The target is a DUF433 domain-containing protein from Bacteroidota.

Target sequence: MSASKPVQNQNGEIIFTGTDTAVSILFNYLKAGKSTEAFLEEYPQINLEQVLDVLELAEDQLTTTLSN

Starting antibody Fv, numbered sequentially along each chain: VH: EVQLVQSGAEVKKPGDSLKISCKGSGYTSTGFSLGWVRQKPGKGLEWMGIIYSRFNIIRYSPSSLGQVSISVDKSISTAYLQWSSLKASDTAMYYCARRPSPQEEDSPYGAFAYWGQGTLVTVSS VL: QSVLTQPPSVSAAPGQKVTISCSGSNSNIDWDPLSWYQQLPETAPKLLIYEANKRASGIPDRFSGSKSGTSATLGITGLQTGDEADYYCGTIDPGTSDDVFGTGTKVTVL

Co-folded model of the target and the binder:
């Protein structure tokens, strides 16, 4: 996680860098069937690049783990 | 090593179509964000748009939306900027630039780290 | 659309320090990530600073960056004639998710 800048660890919570918004909130939106656009409207301090980067990191971590 | 090599200079007339290219190496087409930046004569840098090739998402600046098309051919790691009808005001240097993916270790996050050499487009009557 | 304002020009003698400001038009925007680019005459831009204060590979430590609120500063110490160039800040506007470049600053070495 130290190599990634879209998120940071703040006292044990993974937040979007530059905000107090937990990354888990994005995933709660997606689990509830809501769009990334809806998330960005509610959390305007977060930009599309950060959301896409989080999704890319999550996918790559999963594929790296299963490829071992 | 990441390299971005752009197509050569173009001299065109108003109304002409044009497609310029930016061929990349040293990265996968699925893991990059590639932007287009123009610089009109004597002016500063102006972002035109970006392609997030991994997500098939293309975003345009307000001034570029409806004026140009951005695309990528992943099989040859090449991005394109295309006009259907050039105007004299399209005269500019056009750069492609790449933002590293978040999993590239020790890479500049959030920045256009790699730039093509530029393609000069001249549109005159 | 947000604007990143820079002074049009700064100048100093060789060996001196210059600073270049970059400020947002919206005082409530936290400009992160923020980068600085150098464009030497007739060349493509080159990344100097990313994440407000980190130097890109190969950039000498006489180039430094800082950020406070909606304002950022590029510092160049030990100014050399080869530093004569245009300098741009850049960021991603959180409100629109658009990339934005600053208005640019010409550095002249006297």
């Amino acid at each position: 996680m130290s190599a990634s800048k879209p998120v940071q660890n703040q006292n044990g919570e993974i937040i979007f860098t530059g905000t107090d918004t937990a990354v888990s909130i994005l995933f709660n939106y997606l689990k509830a069937g809501k769009s990334t656009e809806a998330f960005l409207e509610e959390y305007p301090q977060i930009n599309l690049e950060q959301v896409l980067d989080v999704l890319e990191l999550a996918e790559d971590q999963l594929t790296t783990t299963l490829s071992n | 090593e990441v390299q971005l090599v752009q197509s050569g200079a173009e001299v065109k007339k108003p109304g002409d179509s044009l497609k310029i290219s930016c061929k990349g190496s040293g990265y996968t087409s699925t893991g990059f964000s590639l932007g287009w930046v123009r610089q009109k004569p004597g002016k500063g840098l102006e972002w035109m748009g970006i392609i997030y090739s991994r997500f098939n998402i293309i975003r345009y600046s307000p001034s570029s939306l409806g004026q140009v098309s951005i695309s990528v051919d992943k099989s040859i790691s090449t991005a394109y900027l295309q006009w259907s009808s050039l105007k004299a005001s399209d005269t500019a240097m056009y750069y492609c630039a790449r933002r590293p993916s978040p999993q590239e270790e020790d890479s500049p996050y959030g920045a256009f780290a790699y730039w093509g050499q530029g393609t000069l487009v001249t549109v005159s009557s | 659309q947000s604007v990143l304002t820079q002074p049009p020009s700064v100048s100093a003698a060789p060996g001196q320090k210059v600073t270049i400001s970059c400020s947002g038009s919206n005082s409530n925007i936290d400009w992160d990530p923020l980068s600085w680019y150098q464009q030497l005459p007739e060349t493509a831009p080159k990344l100097l600073i990313y994440e407000a204060n980190k130097r890109a590979s190969g950039i000498p430590d006489r180039f430094s960056g800082s950020k406070s609120g909606t304002s950022a500063t590029l510092g160049i110490t030990g100014l050399q004639t080869g530093d004569e160039a245009d300098y741009y800040c850049g960021t991603i506007d959180p409100g629109t998710s658009d990339d934005v470049f600053g208005t640019g600053t010409k550095v002249t070495v006297l």

All structures and binding outcomes described here are computational predictions, not measurements.

## Step 1: VL 30

VL aspartate 30, in CDR-L1 and without lasting target contact, is changed to asparagine. The mutation is predicted to be neutral and is not kept. Asn30 only grazes target Gln45, so the charge at this peripheral position seems unimportant.

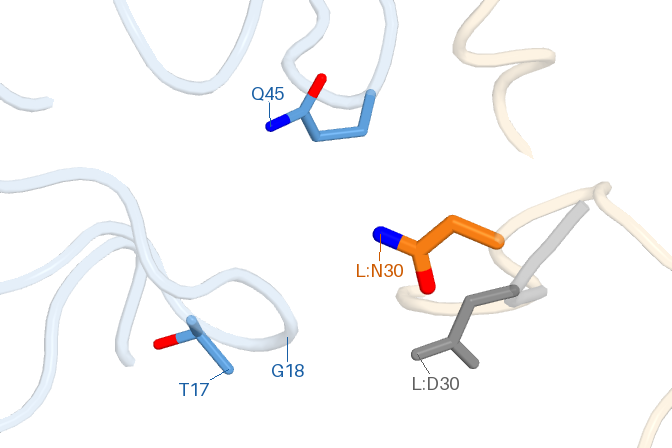
VL aspartate 30 (gray) to asparagine (orange), with target Thr17, Gly18 and Gln45 (blue). Here and below, any dashes link polar atoms that lie close in one sampled model; the discussion ignores those that don't recur across predictions.

## Step 2: VH 102 and VL 97

VH proline 102 to serine is paired with VL serine 97 to lysine. Pro102, in CDR-H3, rests against target Asp53, Glu56 and Leu57. Ser97, in CDR-L3, touches target Asn47 and Leu48 and hydrogen-bonds to the Leu48 backbone. Predicted binding is weaker, and both are discarded. The variant cannot be placed reliably on the target, leaving the cause unresolved.

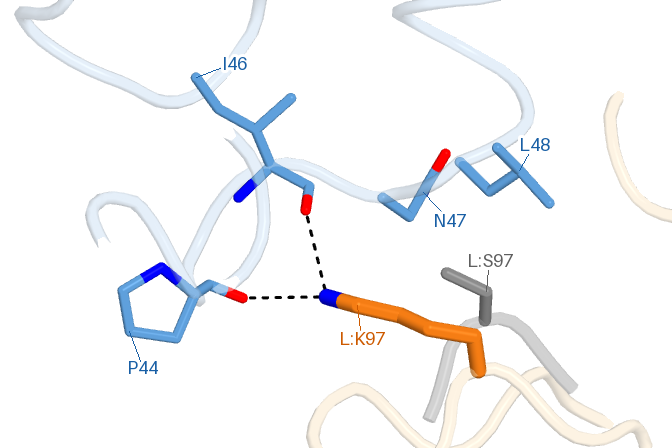
VL serine 97 to lysine, with target Asn47 and Leu48.

## Step 3: VH 109 and VL 92

VH tyrosine 109 to glutamate accompanies VL isoleucine 92 to valine. Tyr109 lies against target Lys5, Pro6 and Asp53, hydrogen-bonding to the last, while Ile92 touches target Asn47 and Glu49. The pair is predicted to be deleterious and is dropped. The binding geometry is uncertain, but a carboxylate near Asp53 would plausibly be repelled.

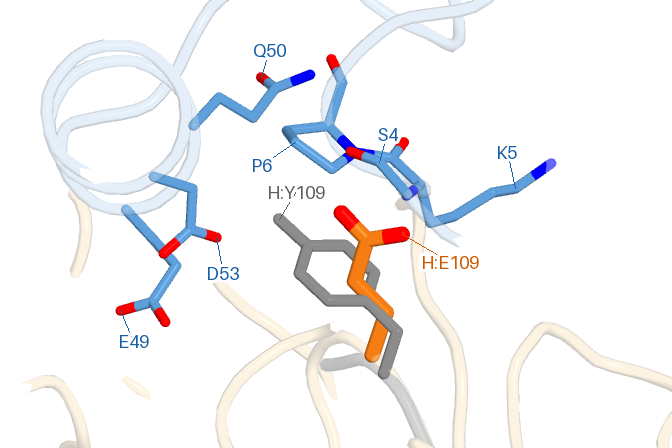
VH tyrosine 109 to glutamate, overlaid on the earlier pose, with target Lys5, Pro6 and Asp53.

## Step 4: VH 101 and VL 32

The mutations are VH serine 101 to arginine and VL aspartate 32 to histidine. The original residues only brush target Glu56 and Thr17, respectively. The modelled interface improves greatly, making this the best design so far.

Arg101 forms salt bridges with target Asp53 and Glu56, and His32 lightly touches a patch including target Gln45, Asn47 and Gln50. Both mutations make the binder less negative, which probably suits the acidic target helix, although their contributions are not separated.

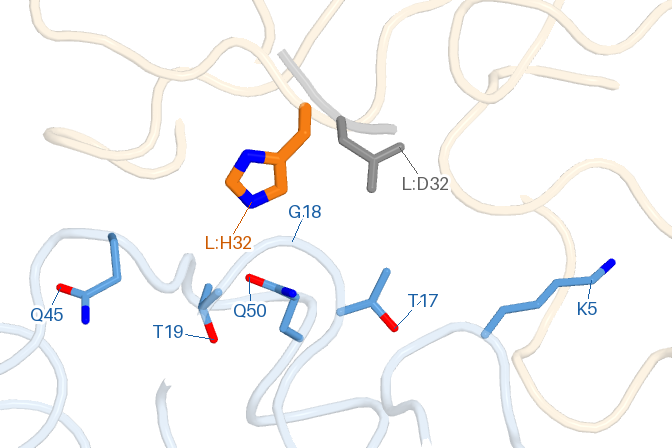
VL aspartate 32 to histidine, with target Thr17, Gln45 and Gln50.

## Step 5: VH 101 and VL 94

VH arginine 101 to glutamine replaces the partner of target Asp53 and Glu56, and VL proline 94 to asparagine replaces a residue touching target Gln45. The variant is inferior by the score and is set aside. Asn94 hydrogen-bonds to target Asn47 and the Gln45 backbone, but Gln101 merely leans on Glu56. The lost salt bridges may outweigh the new bonds.

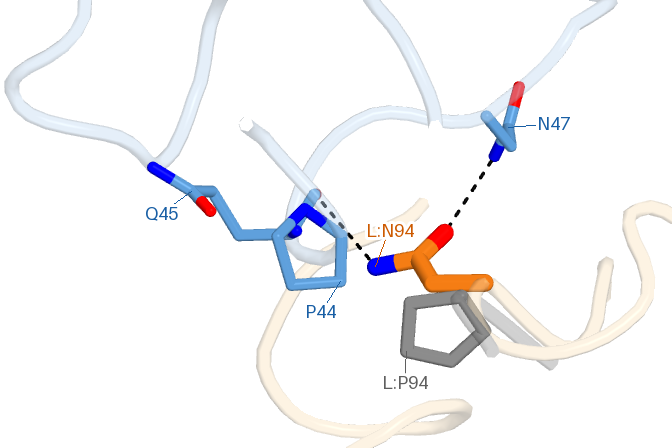
VL proline 94 to asparagine, with target Pro44, Gln45 and Asn47.

## Step 6: VL 97

VL serine 97, hydrogen-bonded to the backbone of target Leu48, becomes isoleucine. The modelled interface deteriorates, so serine stays. Ile97 cannot form that side-chain bond and makes no persistent contact, suggesting that a bulky hydrophobic residue fits poorly here.

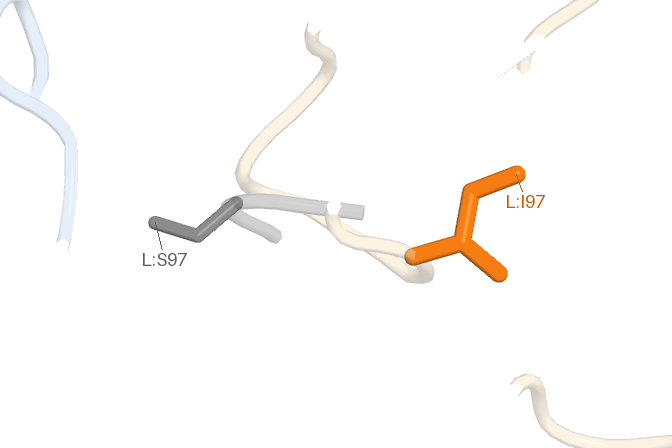
VL serine 97 to isoleucine, with the old binder overlaid on the new pose and no target residue near enough to draw.

## Step 7: VH 30 and 107

VH threonine 30 to serine is combined with VH serine 107 to threonine, and neither original side chain engages the target. Predicted binding is essentially unchanged, and neither is retained. The replacements also stay clear of the target, which likely explains the tolerance.

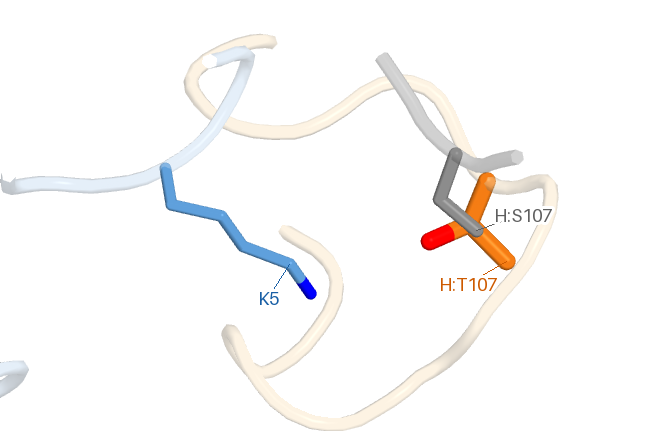
VH serine 107 to threonine, with target Lys5.

## Step 8: VH 55 and VL 92

VH phenylalanine 55 to tyrosine is tested with VL isoleucine 92 to glycine. Phe55, in CDR-H2, covers target Leu52, Leu55 and Glu56, and Ile92 touches target Asn47. The variant is predicted to bind far worse and is rejected. Tyr55 hydrogen-bonds to the Glu56 backbone but loses Leu55, while Gly92 loses target contact. Reduced packing at either site could be responsible.

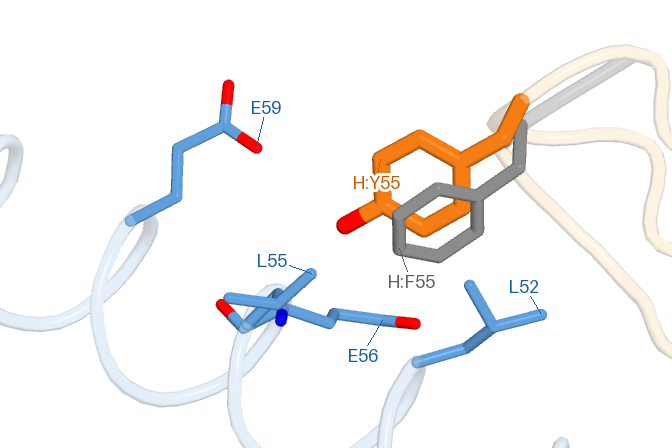
VH phenylalanine 55 to tyrosine, with target Leu52, Leu55 and Glu56.

## Step 9: VH 33

VH serine 33, in CDR-H1 and in marginal contact with target Glu49, becomes valine. This is predicted to be beneficial and joins the best design so far. Val33 is just as marginal, although VH Glu104 gains a backbone hydrogen bond to target Lys5. The local contacts do not explain the gain; valine might help position neighbouring loops.

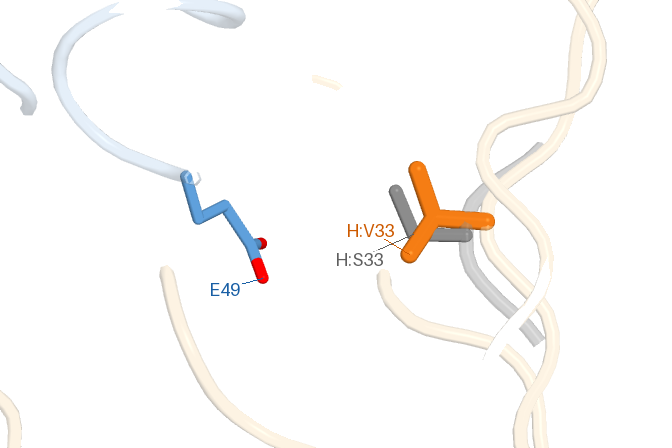
VH serine 33 to valine, with target Glu49.

## Step 10: VH 103, VL 94 and VL 97

This step combines VH glutamine 103 to threonine, VL proline 94 to leucine and VL serine 97 to threonine. Gln103 hydrogen-bonds to target Glu56 and Asp60, Pro94 touches target Gln45, and Ser97 bonds to the target Leu48 backbone. Predicted binding is much weaker, and none is kept. Leu94 spreads across target Gln45, Ile46 and Asn47, but neither threonine preserves its predecessor's hydrogen bonding. No single mutation can be blamed.

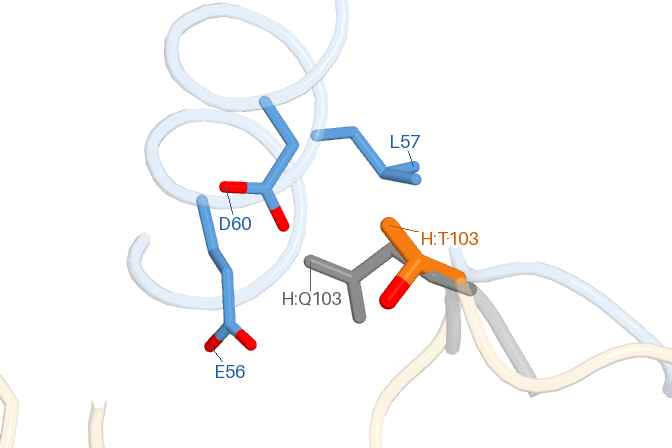
VH glutamine 103 to threonine, with target Glu56, Leu57 and Asp60.

## Step 11: VH 52

VH tyrosine 52, which hydrogen-bonds to target Glu49 and lies against target Leu52, becomes arginine. The design is predicted to bind worse, so tyrosine remains. Arg52 forms salt bridges with target Glu49, Asp53 and Glu56, but VH Arg54 and Gln103 lose their bonds to Glu56. The added arginine probably competes for carboxylates that already have partners.

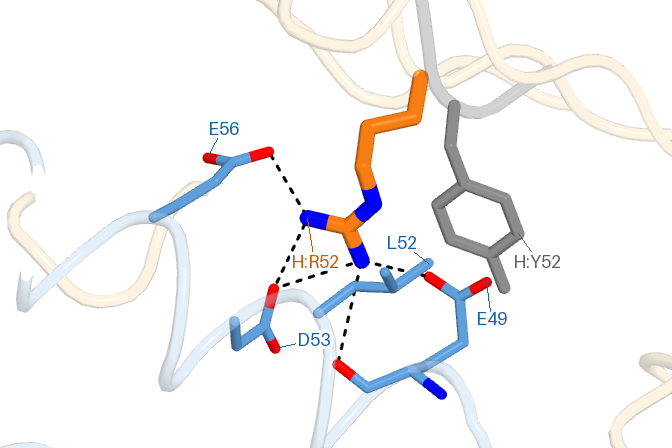
VH tyrosine 52 to arginine, with target Glu49, Leu52, Asp53 and Glu56.

## Step 12: VH 57 and 105

VH isoleucine 57 to threonine accompanies VH glutamate 105 to aspartate. Ile57 sits against target Leu52, and Glu105 skims target Lys5. The modelled interface deteriorates, and the pair is dropped. Neither shorter residue holds a target contact, and CDR-H3 backbone hydrogen bonds to Lys5 disappear. Either loss could contribute.

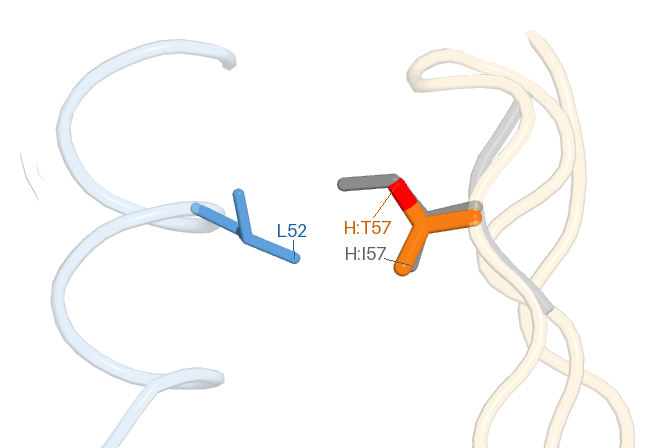
VH isoleucine 57 to threonine, with target Leu52.

## Step 13: VH 102, VH 106 and VL 92

VH proline 102 to tyrosine, VH aspartate 106 to glutamine and VL isoleucine 92 to tyrosine are made together. On the target, Pro102 touches Pro6, Asp53 and Leu57, Asp106 grazes Lys5, and Ile92 contacts Asn47 and Glu49. The combination is inferior by the score and is discarded. Tyr102 adds contact with target Glu56, but the pose shifts and VH Tyr52 and Gln103 lose hydrogen bonds to Glu49 and Glu56, respectively. The larger rings may displace the binder.

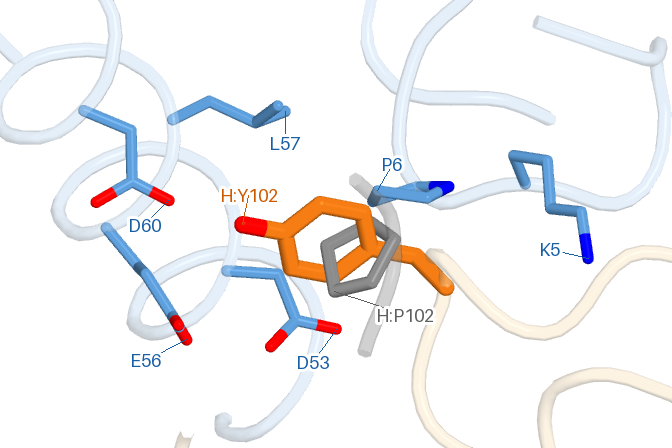
VH proline 102 to tyrosine, with target Pro6, Asp53, Glu56 and Leu57.

## Step 14: VH 59, VH 106 and VL 32

The mutations are VH arginine 59 to lysine, VH aspartate 106 to proline and VL histidine 32 to tyrosine. Arg59 and Asp106 lightly touch target Leu48 and Lys5, respectively, and His32 hydrogen-bonds to target Gln50. The set is predicted to be strongly deleterious and is not adopted. Tyr32 trades its bond for contact with target Thr17, and CDR-H3 loses its backbone bonds to Lys5, perhaps because proline reshapes the loop.

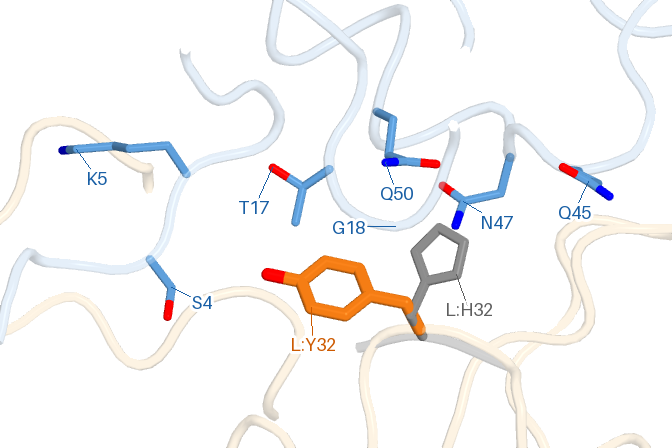
VL histidine 32 to tyrosine, with target Thr17, Asn47 and Gln50.

## Step 15: VH 59 and VL 97

VH arginine 59 to valine and VL serine 97 to aspartate both lie beside target Leu48, which Arg59 brushes and whose backbone bonds to Ser97. Predicted binding is weaker, so both originals stay. Asp97 preserves that bond, although the CDR-H3 backbone bonds to target Lys5 are lost. A more negative binder may be unfavourable against this acidic surface.

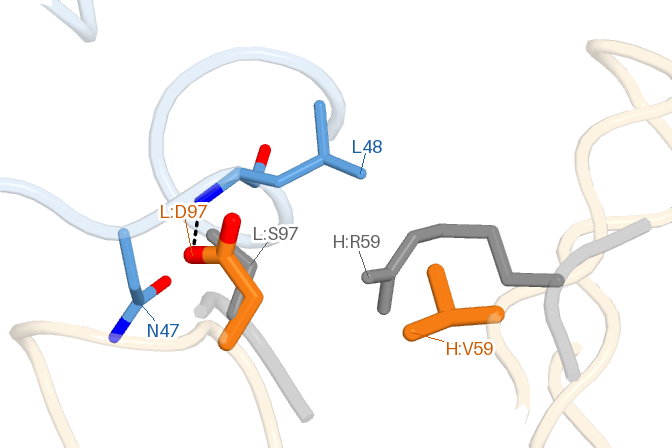
VL serine 97 to aspartate and VH arginine 59 to valine, with target Asn47 and Leu48.

## Step 16: VH 103

VH glutamine 103, hydrogen-bonded to target Glu56 and Asp60, becomes serine. The mutation is predicted to be neutral and is not carried forward. Ser103 only skims target Leu57 and Asp60. The glutamine's bonds therefore seem dispensable, and their loss alone is unlikely to explain step 10.

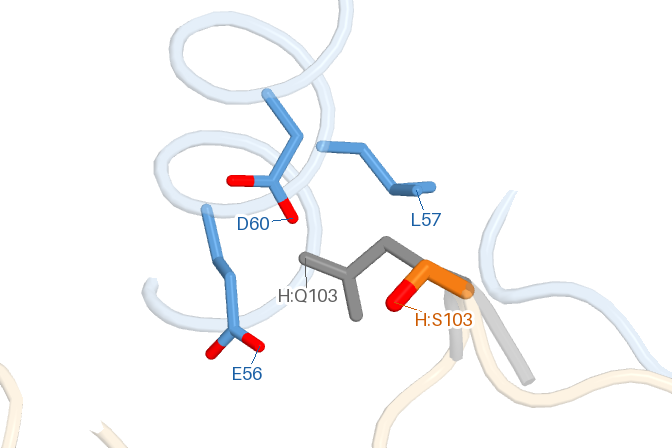
VH glutamine 103 to serine, with target Glu56, Leu57 and Asp60.

## Step 17: VH 110, VL 30 and VL 94

VH glycine 110 to glutamine is combined with VL aspartate 30 to asparagine and VL proline 94 to serine. Gly110 has no lasting target contact, Asp30 grazes target Gly18, and Pro94 touches target Gln45. The variant is superior by the score and becomes the best design so far.

Gln110 and VL His32 now hydrogen-bond to target Asn47, Ser94 bonds to the target Pro44 backbone, and VL Trp31 settles against Pro44 and Gln45. This network probably offsets the loss of the VL Ser97 bond to target Leu48. Asn30 makes no persistent contact and was neutral in step 1, so the other two mutations are likelier contributors.

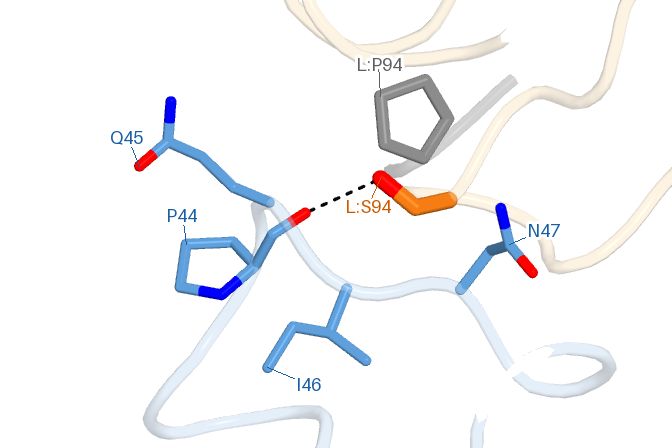
VL proline 94 to serine, with target Pro44, Gln45 and Asn47.

## Step 18: VH 110 and VL 92

VH glutamine 110 to tryptophan and VL isoleucine 92 to threonine replace residues that, respectively, hydrogen-bond to and rest against target Asn47. The pair is predicted to bind worse and is rejected. Thr92 gains a bond to Asn47, but Trp110 lies against target Glu49 instead, and VL His32 and Ser94 lose their Asn47 interactions. Disruption of this polar network is a plausible cause.

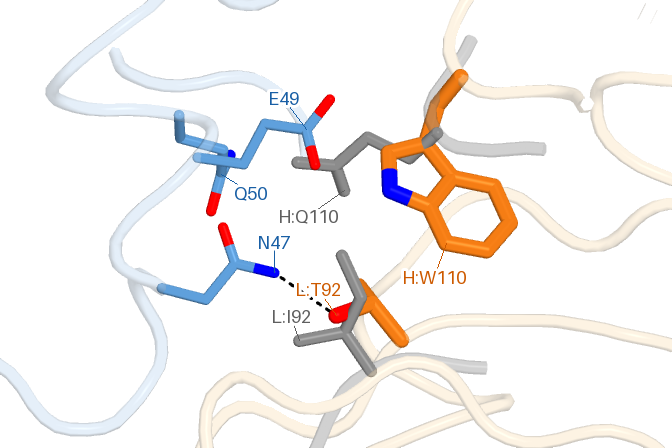
VH glutamine 110 to tryptophan and VL isoleucine 92 to threonine, with target Asn47, Glu49 and Gln50.

## Final design and target preferences

The overall best design comes from step 17 and is predicted to bind far better than the start, with a confidently modelled interface. It carries VH Val33, Arg101 and Gln110, and VL Asn30, His32 and Ser94.

Final sequence: VH: EVQLVQSGAEVKKPGDSLKISCKGSGYTSTGFVLGWVRQKPGKGLEWMGIIYSRFNIIRYSPSSLGQVSISVDKSISTAYLQWSSLKASDTAMYYCARRPRPQEEDSPYQAFAYWGQGTLVTVSS VL: QSVLTQPPSVSAAPGQKVTISCSGSNSNINWHPLSWYQQLPETAPKLLIYEANKRASGIPDRFSGSKSGTSATLGITGLQTGDEADYYCGTIDSGTSDDVFGTGTKVTVL

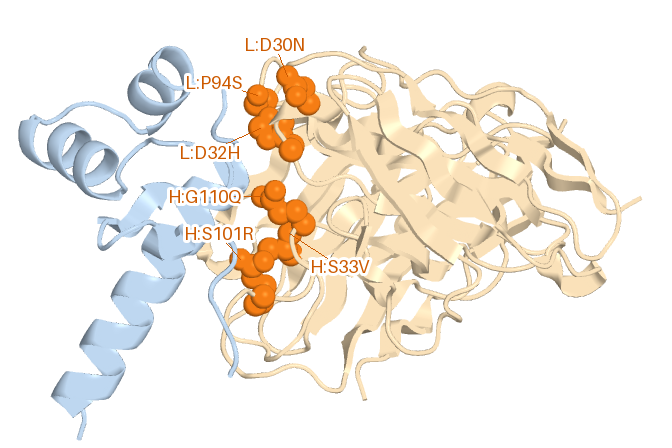
The final complex, with the target pale blue, the binder pale orange and side chains differing from the start as orange spheres.

The predictions favor positive charge spread along the target's acidic helix: VH Arg99 at Glu49, Arg101 at Asp53 and Glu56, and Arg54 at Glu56, Glu59 and Asp60. Hydrophobic VH Phe55 and Ile57 cover the patch around target Leu52, while VH Tyr52 and Tyr109 combine packing with hydrogen bonds to target Glu49 and Asp53. Compact VH Pro102 fits against target Leu57, and VH 103 tolerates glutamine or serine.

At the target loop from Pro44 to Asn47, the predictions favor polar partners (VH Gln110, VL His32 and Ser94) supported by packing from VL Trp31 and Ile92. They disfavor a competing arginine at VH 52 and isoleucine at VL 97. Less certainly, since these mutations came in combinations, they argue against added acidic residues, trimmed hydrophobic contacts and bulky rings at VH 102 or 110.